Interviewer: An arginine sits at the heart of this site, on a helix that also offers greasy and acidic side chains. The target is an ATP-cone domain-containing protein from the Microgenomates group, possibly just one domain of it, and its partner is a 92-residue minibinder.

Target: MYKVQKKDGTQEDFDPNKILSGVKKAGGSEEDAQKVLSEIQAWLPTAAQNNVVKALDIRTKGLEVLEQVSPEVFTKFKSYEKPPTS

Starting binder: MSEFERLLRRAIERYERSKNESMREAAEILKEILREGDEESRRKKLREVIENGENVRAALYIVLFLAEEDEEVRELAEDYPSASLALNIFDY

Folding the sequences together gives this model.
């Protein structure tokens, strides 16, 4: 079982549902989410050190794969609009 | 060397030889930021990159790496929905 080390130093179990949910939140399809998860799981053995992988590395790999499998998702990231002054 | 400069250099090293074009573009943008010479100018240019919107994909990778260790970048990113989504995409 893989552990994810977060920036605050704590660890939690790797949870495939977080990957699936995240891709869908970003606008990806279920098929996109499954492809991203599959690529992350295949990559985990090479990225982990003593079964621990950094959260940053998971986010980076996930975005990289998502960009490959669903380039239009990044169109949905288009809003770098300045928030209204309030 | 400041911690922010060291962070910029680590981000460049991480991305500049990537097979992913957006990551390579991010590295080039980071090099331009590094050329500003002092931290205040570098942070100003970084803000412009994040707010510009012309290279959203590169900007997302830049924010992802820098916000992990730099609170000013994290706070900046939290004001922009796309950047905030990228930082929290998997809830880790």
């Amino acid at each position: 079982m893989y552990k994810v080390q977060k920036k605050d130093g704590t660890q939690e179990d790797f949870d495939p549902n977080k990957i699936l949910s995240g891709v869908k939140k970003a606008g990806g399809s279920e098929e996109d989410a499954q492809k991203v998860l599959s690529e992350i799981q295949a990559w985990l053995p090479t990225a982990a050190q003593n079964n621990v992988v950094k959260a940053l590395d998971i986010r980076t790999k996930g975005l990289e794969v998502l960009e490959q499998v669903s380039p239009e998702v990044f169109t949905k990231f288009k809003s770098y609009e300045k928030p209204p002054t309030s | 060397m400041s911690e922010f400069e060291r962070l910029l250099r680590r981000a460049i090293e991480r991305y500049e030889r990537s097979k992913n074009e957006s990551m390579r573009e991010a590295a080039e943008i980071l090099k331009e930021i590094l050329r500003e010479g002092d931290e205040e100018s570098r942070r100003k240019k970084l803000r412009e990159v994040i707010e510009n919107g012309e290279n959203v994909r590169a900007a997302l990778y830049i924010v992802l790496f820098l916000a992990e260790e730099d609170e000013e970048v994290r706070e900046l990113a939290e004001d922009y929905p796309s950047a905030s989504l990228a930082l929290n995409i998997f809830d880790y």

How are variants judged?

Designer: All structures and effects come from comparing computed models, not from measurement. Each variant is made from and compared with the template, the best design so far. Mutations are always in the binder, and the residues they touch are the target's.

Interviewer: Take R14A/L60F/L87A/Y92M. R14 forms a salt bridge with D57, L60 rests on F74 and F77, L87 grazes R59, and Y92, ending the tail, meets V4, E12, D15 and K18. Is this predicted to harm or help?

Designer: Harm, greatly. No reliable bound arrangement emerges, so contacts cannot show which mutation is responsible.

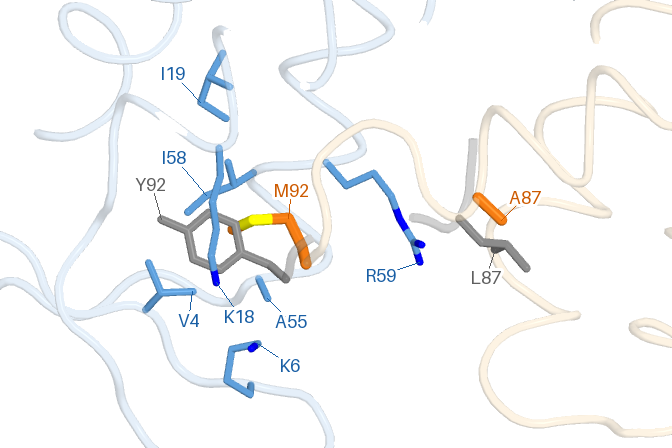
Y92M and L87A near target V4, K18 and R59, with old side chains gray, new ones orange and target residues blue. Throughout, dashed lines are the polar contacts of just the one model drawn; a bond that most other predictions lack is treated as absent in the text.

Interviewer: In M23R/L85S, M23 of helix 2 lies against E64, and L85 of helix 6 against A26 and F77. Should this bind worse than the template?

Designer: Yes, far worse in the model. R23 pairs with E64 and reaches T60, but S85 hardly reaches F77. The new salt bridge probably cannot repay the lost hydrophobic packing.

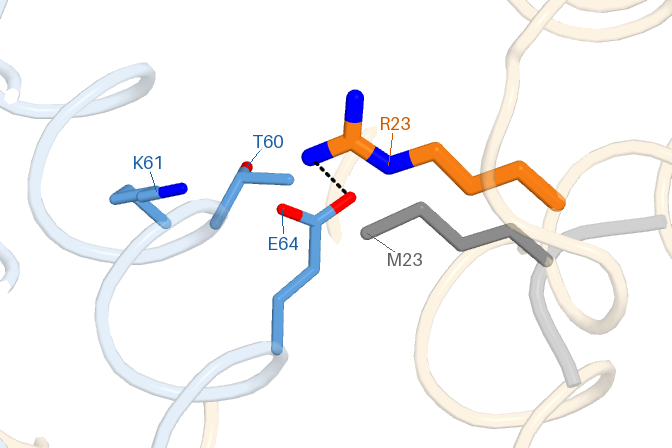
M23R beside target T60, K61 and E64.

Interviewer: L60M/Y92F changes the helix 4 leucine on F74 and F77, and the tyrosine hydrogen-bonded to D15's backbone. Is predicted binding stronger or weaker?

Designer: Stronger, and this becomes the template. M60 adds L63, while F92 settles among V4, F14, K18, I19, A55 and I58, its backbone bonding to R59. Shedding the hydroxyl plausibly lets the ring enter a greasy pocket, though either mutation could contribute.

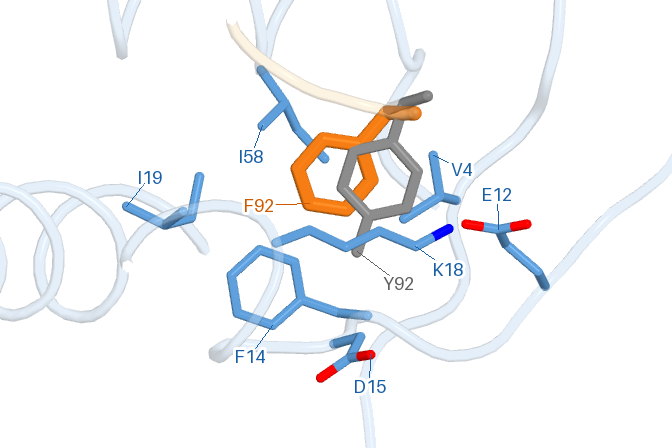
Y92F among target V4, F14, K18, I19 and I58.

Interviewer: What of Y80Q/S82K/I89S? Loop residue Y80 now has no steady partner; in helix 6, S82 touches F77 and I89 covers G22 and A26. Helpful or harmful?

Designer: Harmful, by prediction. Q80 stays free and K82 keeps F77, but S89 only skims its patch. Glycine and alanine leave a shallow surface that likely needs a larger nonpolar partner than serine.

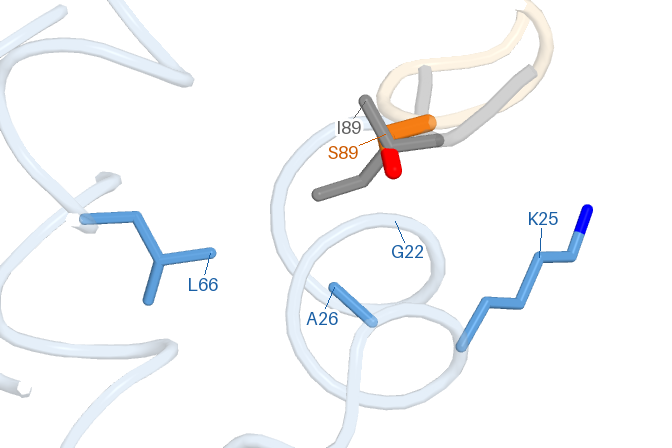
I89S near target G22, K25 and A26.

Interviewer: M60A/E68G/F92Y alters the methionine on L63, F74 and F77, the pocket ring, and helix 4's E68, which touches K7 and L56 and pairs with R59. Do you expect worse binding?

Designer: Yes, worse is the prediction. A60 retains only F77, G68 just brushes K7, and Y92 returns to D15's backbone, leaving F14, I19 and A55. Reduced packing at any of these positions could explain it.

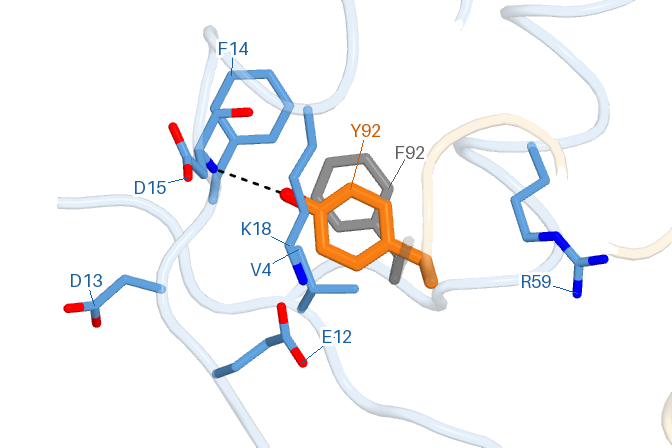
F92Y near target E12, F14, D15 and K18.

Interviewer: Consider R14K/N52R/D91N. R14 in helix 1 pairs with D57, N52 in helix 3 grazes target Y80, and D91's backbone bonds to K18. Stronger or weaker?

Designer: Stronger as modelled, so all three carry forward. K14 and N91 preserve the old interactions, R52 has no lasting contact, and binder F92 adds packing against R59. The contacts do not clearly explain the gain.

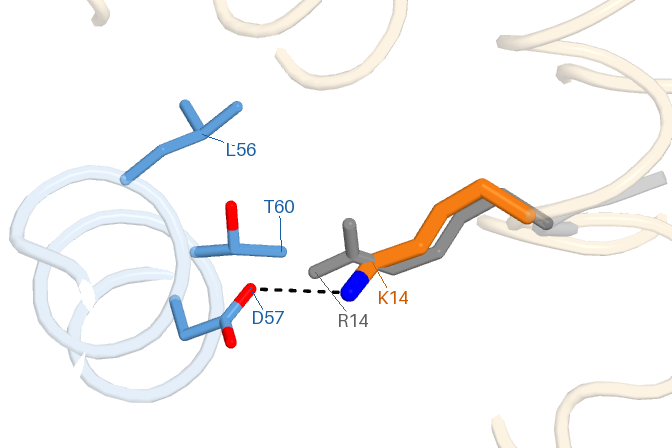
R14K beside target L56, D57 and T60.

Interviewer: M60Y/L85Y puts tyrosines where M60 currently meets L63 and F74, and L85 meets A26 and F77. Does that hurt or help the complex?

Designer: It hurts the computed complex. Y85 keeps the same partners, while Y60 holds F74 but loses L63. Rigid, polar-tipped rings may fit this hydrophobic face less well than aliphatic chains.

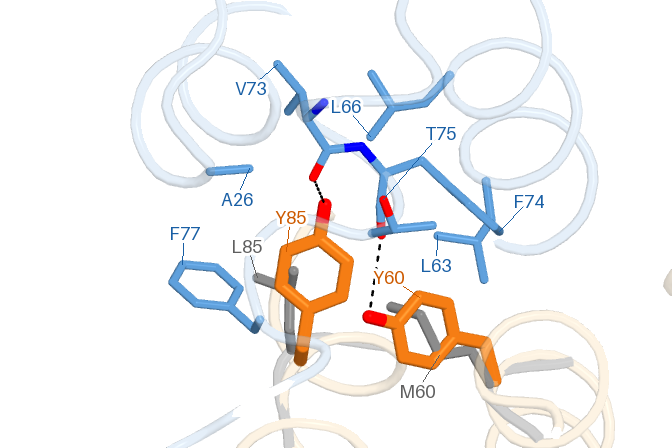
L85Y and M60Y near target A26, L63, F74 and F77.

Interviewer: F90E/N91G/F92S rewrites the tail. F90 lies against I19, G22, V23, R59 and G62, N91 bonds to K18, and F92 fills its pocket. Should binding fall below the template's?

Designer: Yes, it is predicted to fall. The binder shifts position, E90 keeps only R59, G91 scarcely meets K18, and S92 disengages. This suggests the phenyl rings anchor the tail by burying nonpolar surface.

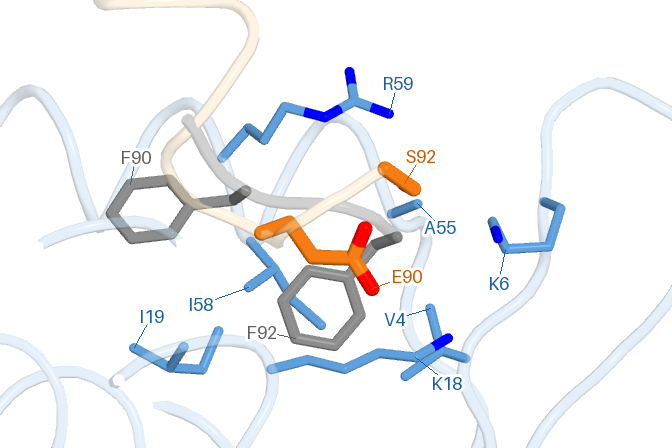
F90E and F92S near target I19, I58 and R59.

Interviewer: In G53D/D79V/F92V, loop residue G53 grazes K78, D79 in helix 5 grazes P83, and F92 occupies the pocket. Which word fits, stronger or weaker?

Designer: Weaker, in the prediction. D53 leans on K78 and V79 has no steady partner. V92 keeps A55, I58 and R59 and bonds to K6 through its backbone, but misses V4, F14, K18 and I19. Valine seems too short to span the pocket.

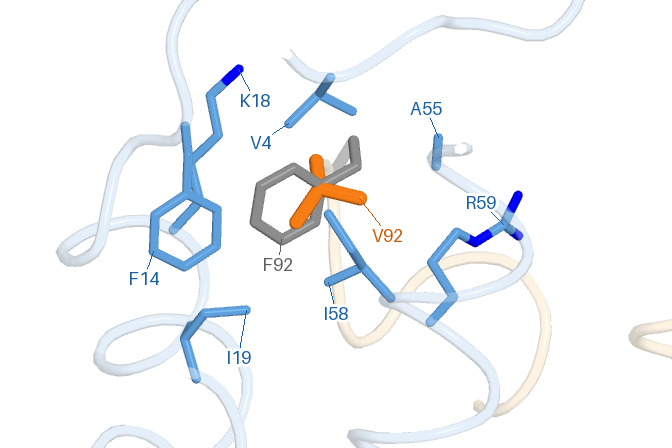
F92V amid target V4, F14, A55 and I58.

Interviewer: And N20Y/A86Y/I89L? Loop residue N20 touches E64 and hydrogen-bonds to E67, A86 lightly meets L63, and I89 covers G22 and A26. Harmful or helpful?

Designer: Very harmful, as computed. The binder cannot be placed with confidence. Tyrosine at 86 might crowd helix 6 against the target, but that is conjecture.

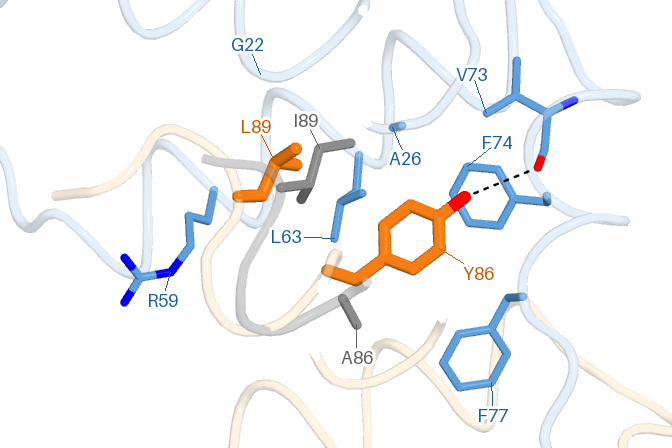
I89L and A86Y near target G22, A26 and L63.

Interviewer: In L8I/M23I/E40R/E68V, L8 and E40 lack steady target contacts, M23 touches E64, and E68 meets K7 and L56 while pairing with R59. Should this variant bind worse?

Designer: No, it is predicted to bind better, and becomes the template. I8 and R40 remain uninvolved, I23 keeps E64, and V68 keeps K7 and L56 without the salt bridge. Target R59 now bonds to binder L87's backbone, and binder Y61 gains T60 and a bond to L63's backbone. The bridge looks dispensable, though no single mutation can take the credit.

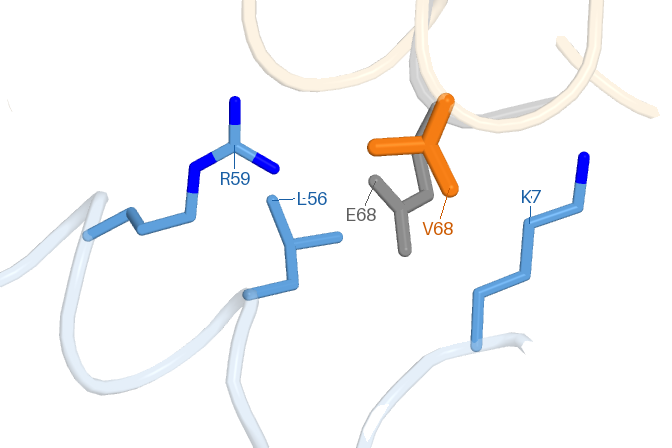
E68V beside target K7, L56 and R59.

Interviewer: N20S/D79S shortens the asparagine on E64 and E67, and the aspartate now resting on P84. Stronger or weaker?

Designer: Neither; predicted binding is about equal, and the template stays. S20 keeps E64 but loses the E67 bond, and S79 brushes target K82 and P84. Neither original side chain appears essential.

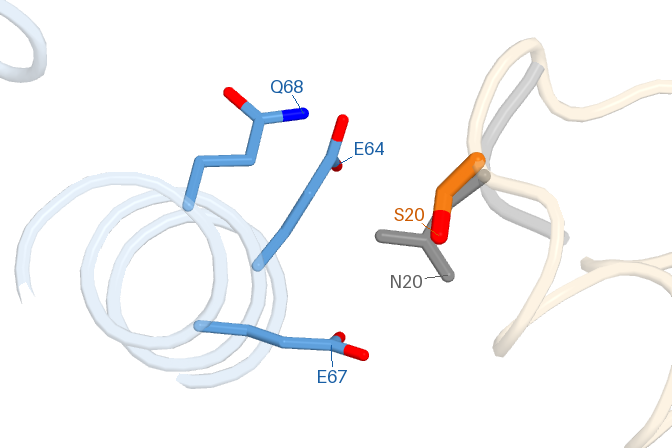
N20S near target E64, E67 and Q68.

Interviewer: With I23Y/R57I/Y80M/N91W, I23 touches E64, R57 of helix 4 lies on F74 and pairs with E67, Y80 meets P83, and N91 bonds to K18. Help or harm?

Designer: Severe predicted harm, with no trustworthy placement of the binder. Losing the salt bridge or adding bulky rings could be responsible; there are no contacts to decide it.

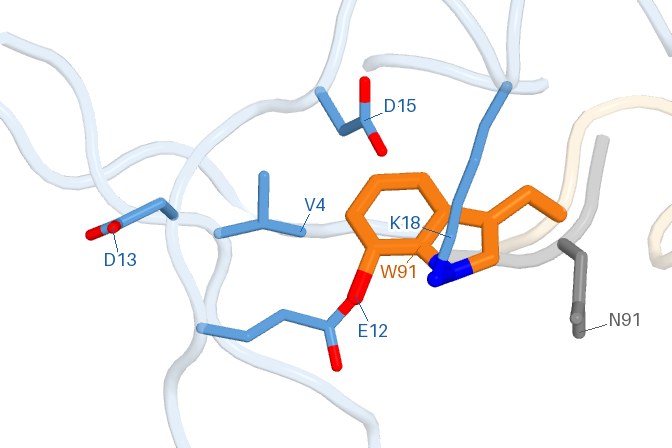
N91W near target E12, D15 and K18.

Interviewer: V56F/L85W enlarges helix 4's V56, which touches F77, and L85, which touches A26 and F77. Would you expect it to trail the template?

Designer: Yes, by a wide computed margin. F56 moves to F74 and K78, and W85 spreads across A26, L63, L66, V73, F74 and F77. Meanwhile binder M60 loses L63, Y80 loses P83 and P81 loses F77. The large rings probably make their contacts at their neighbours' expense.

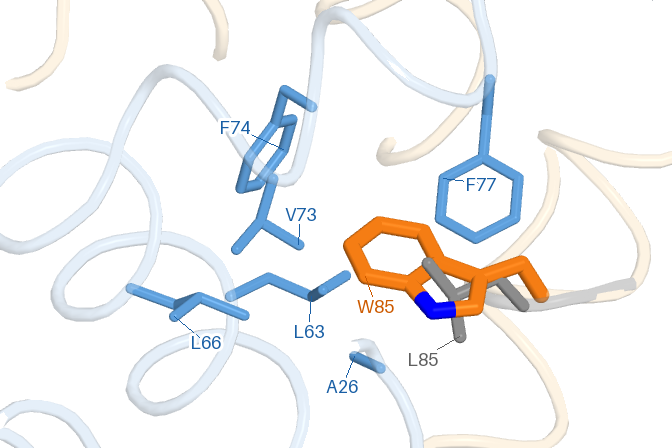
W85, from L85W, among target A26, L63, F74 and F77.

Interviewer: R57V/F65M/F92K changes the arginine paired with E67, helix 4's F65 on L56, and the pocket phenylalanine. Is modelled binding stronger or weaker?

Designer: Much weaker. V57 still touches E67 and F74 but cannot form a salt bridge, M65 keeps L56, and K92 reaches only K18. An emptied pocket and a lost charge pair are both likely costs.

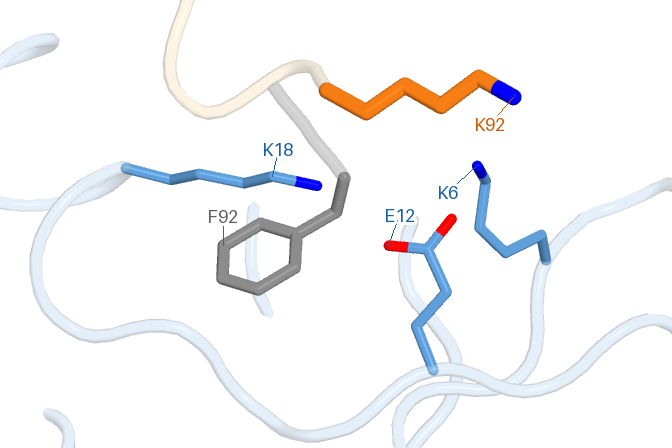
F92K near target K6, E12 and K18, with the old binder laid onto the new pose.

Interviewer: In R47E/E51Q/L64Y/E69D, helix 3's R47 has no steady partner and E51 grazes P83. In helix 4, L64 sits on L56, R59 and T60, and E69 grazes K7. Harmful or helpful?

Designer: Strongly harmful in the model. E47 and Q51 stay unengaged, and D69 pairs with K7. Y64 hydrogen-bonds to R59 and meets L63 but leaves L56 and T60, while binder F65 and Y61 also lose contacts. Tyrosine may disturb how helix 4 seats, outweighing the new polar bonds.

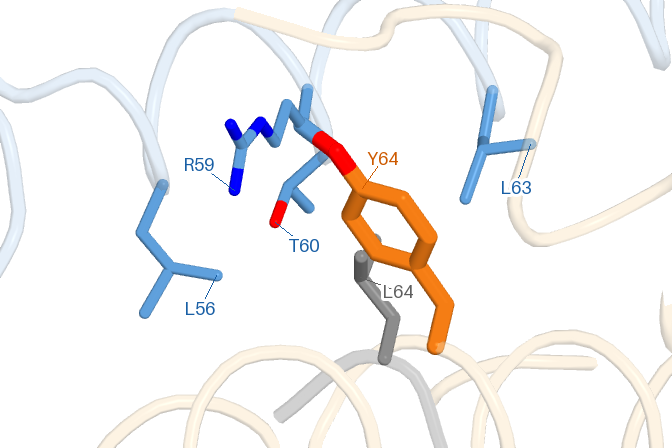
L64Y among target L56, R59, T60 and L63.

Interviewer: Which design comes out best overall?

Designer: The one combining L60M/Y92F, R14K/N52R/D91N and L8I/M23I/E40R/E68V. It is predicted to bind far better than the start, with a confidently modelled interface.

Final binder: MSEFERLIRRAIEKYERSKNESIREAAEILKEILREGDERSRRKKLREVIERGENVRAAMYIVLFLAVEDEEVRELAEDYPSASLALNIFNF

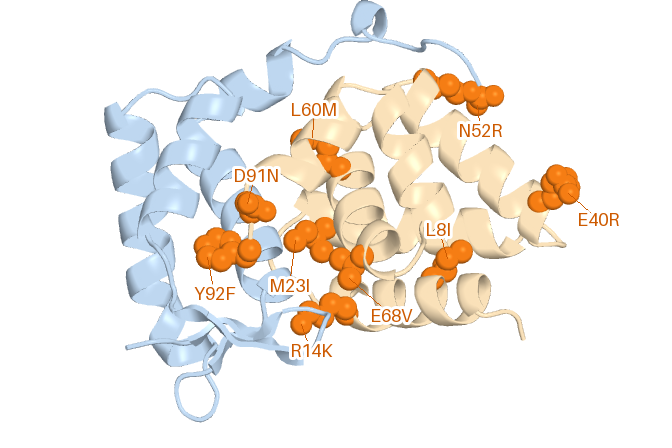
The final complex, with the target pale blue, the binder pale orange and side chains differing from the start as orange spheres.

Interviewer: So what does this target want from a binder?

Designer: The mutations come in groups, so individual preferences are inferences. The predictions favor phenylalanines in the binder's tail: F92 in the pocket lined by target V4, F14, I19, A55 and I58, and F90 against I19, G22 and V23. Both also rest on the central arginine, target R59, which binder backbone hydrogen bonds can engage without an acidic partner.

They favor medium-sized hydrophobic side chains along binder helices 4 and 6: V56, M60 and L85 around target L63, F74 and F77; L64, F65 and V68 on L56; and I89 over G22 and A26. For the target's acids, they favor a positive charge at binder 14 facing D57, with binder R57 and Y61 engaging E67.

They disfavor small, charged or hydroxyl-bearing replacements for the tail's rings, shrinking binder 60, 85 or 89, and removing the charge at 57. They also disfavor aromatic bulk at binder 56, 60, 64, 85 or 86, even where a larger ring reaches more of the target.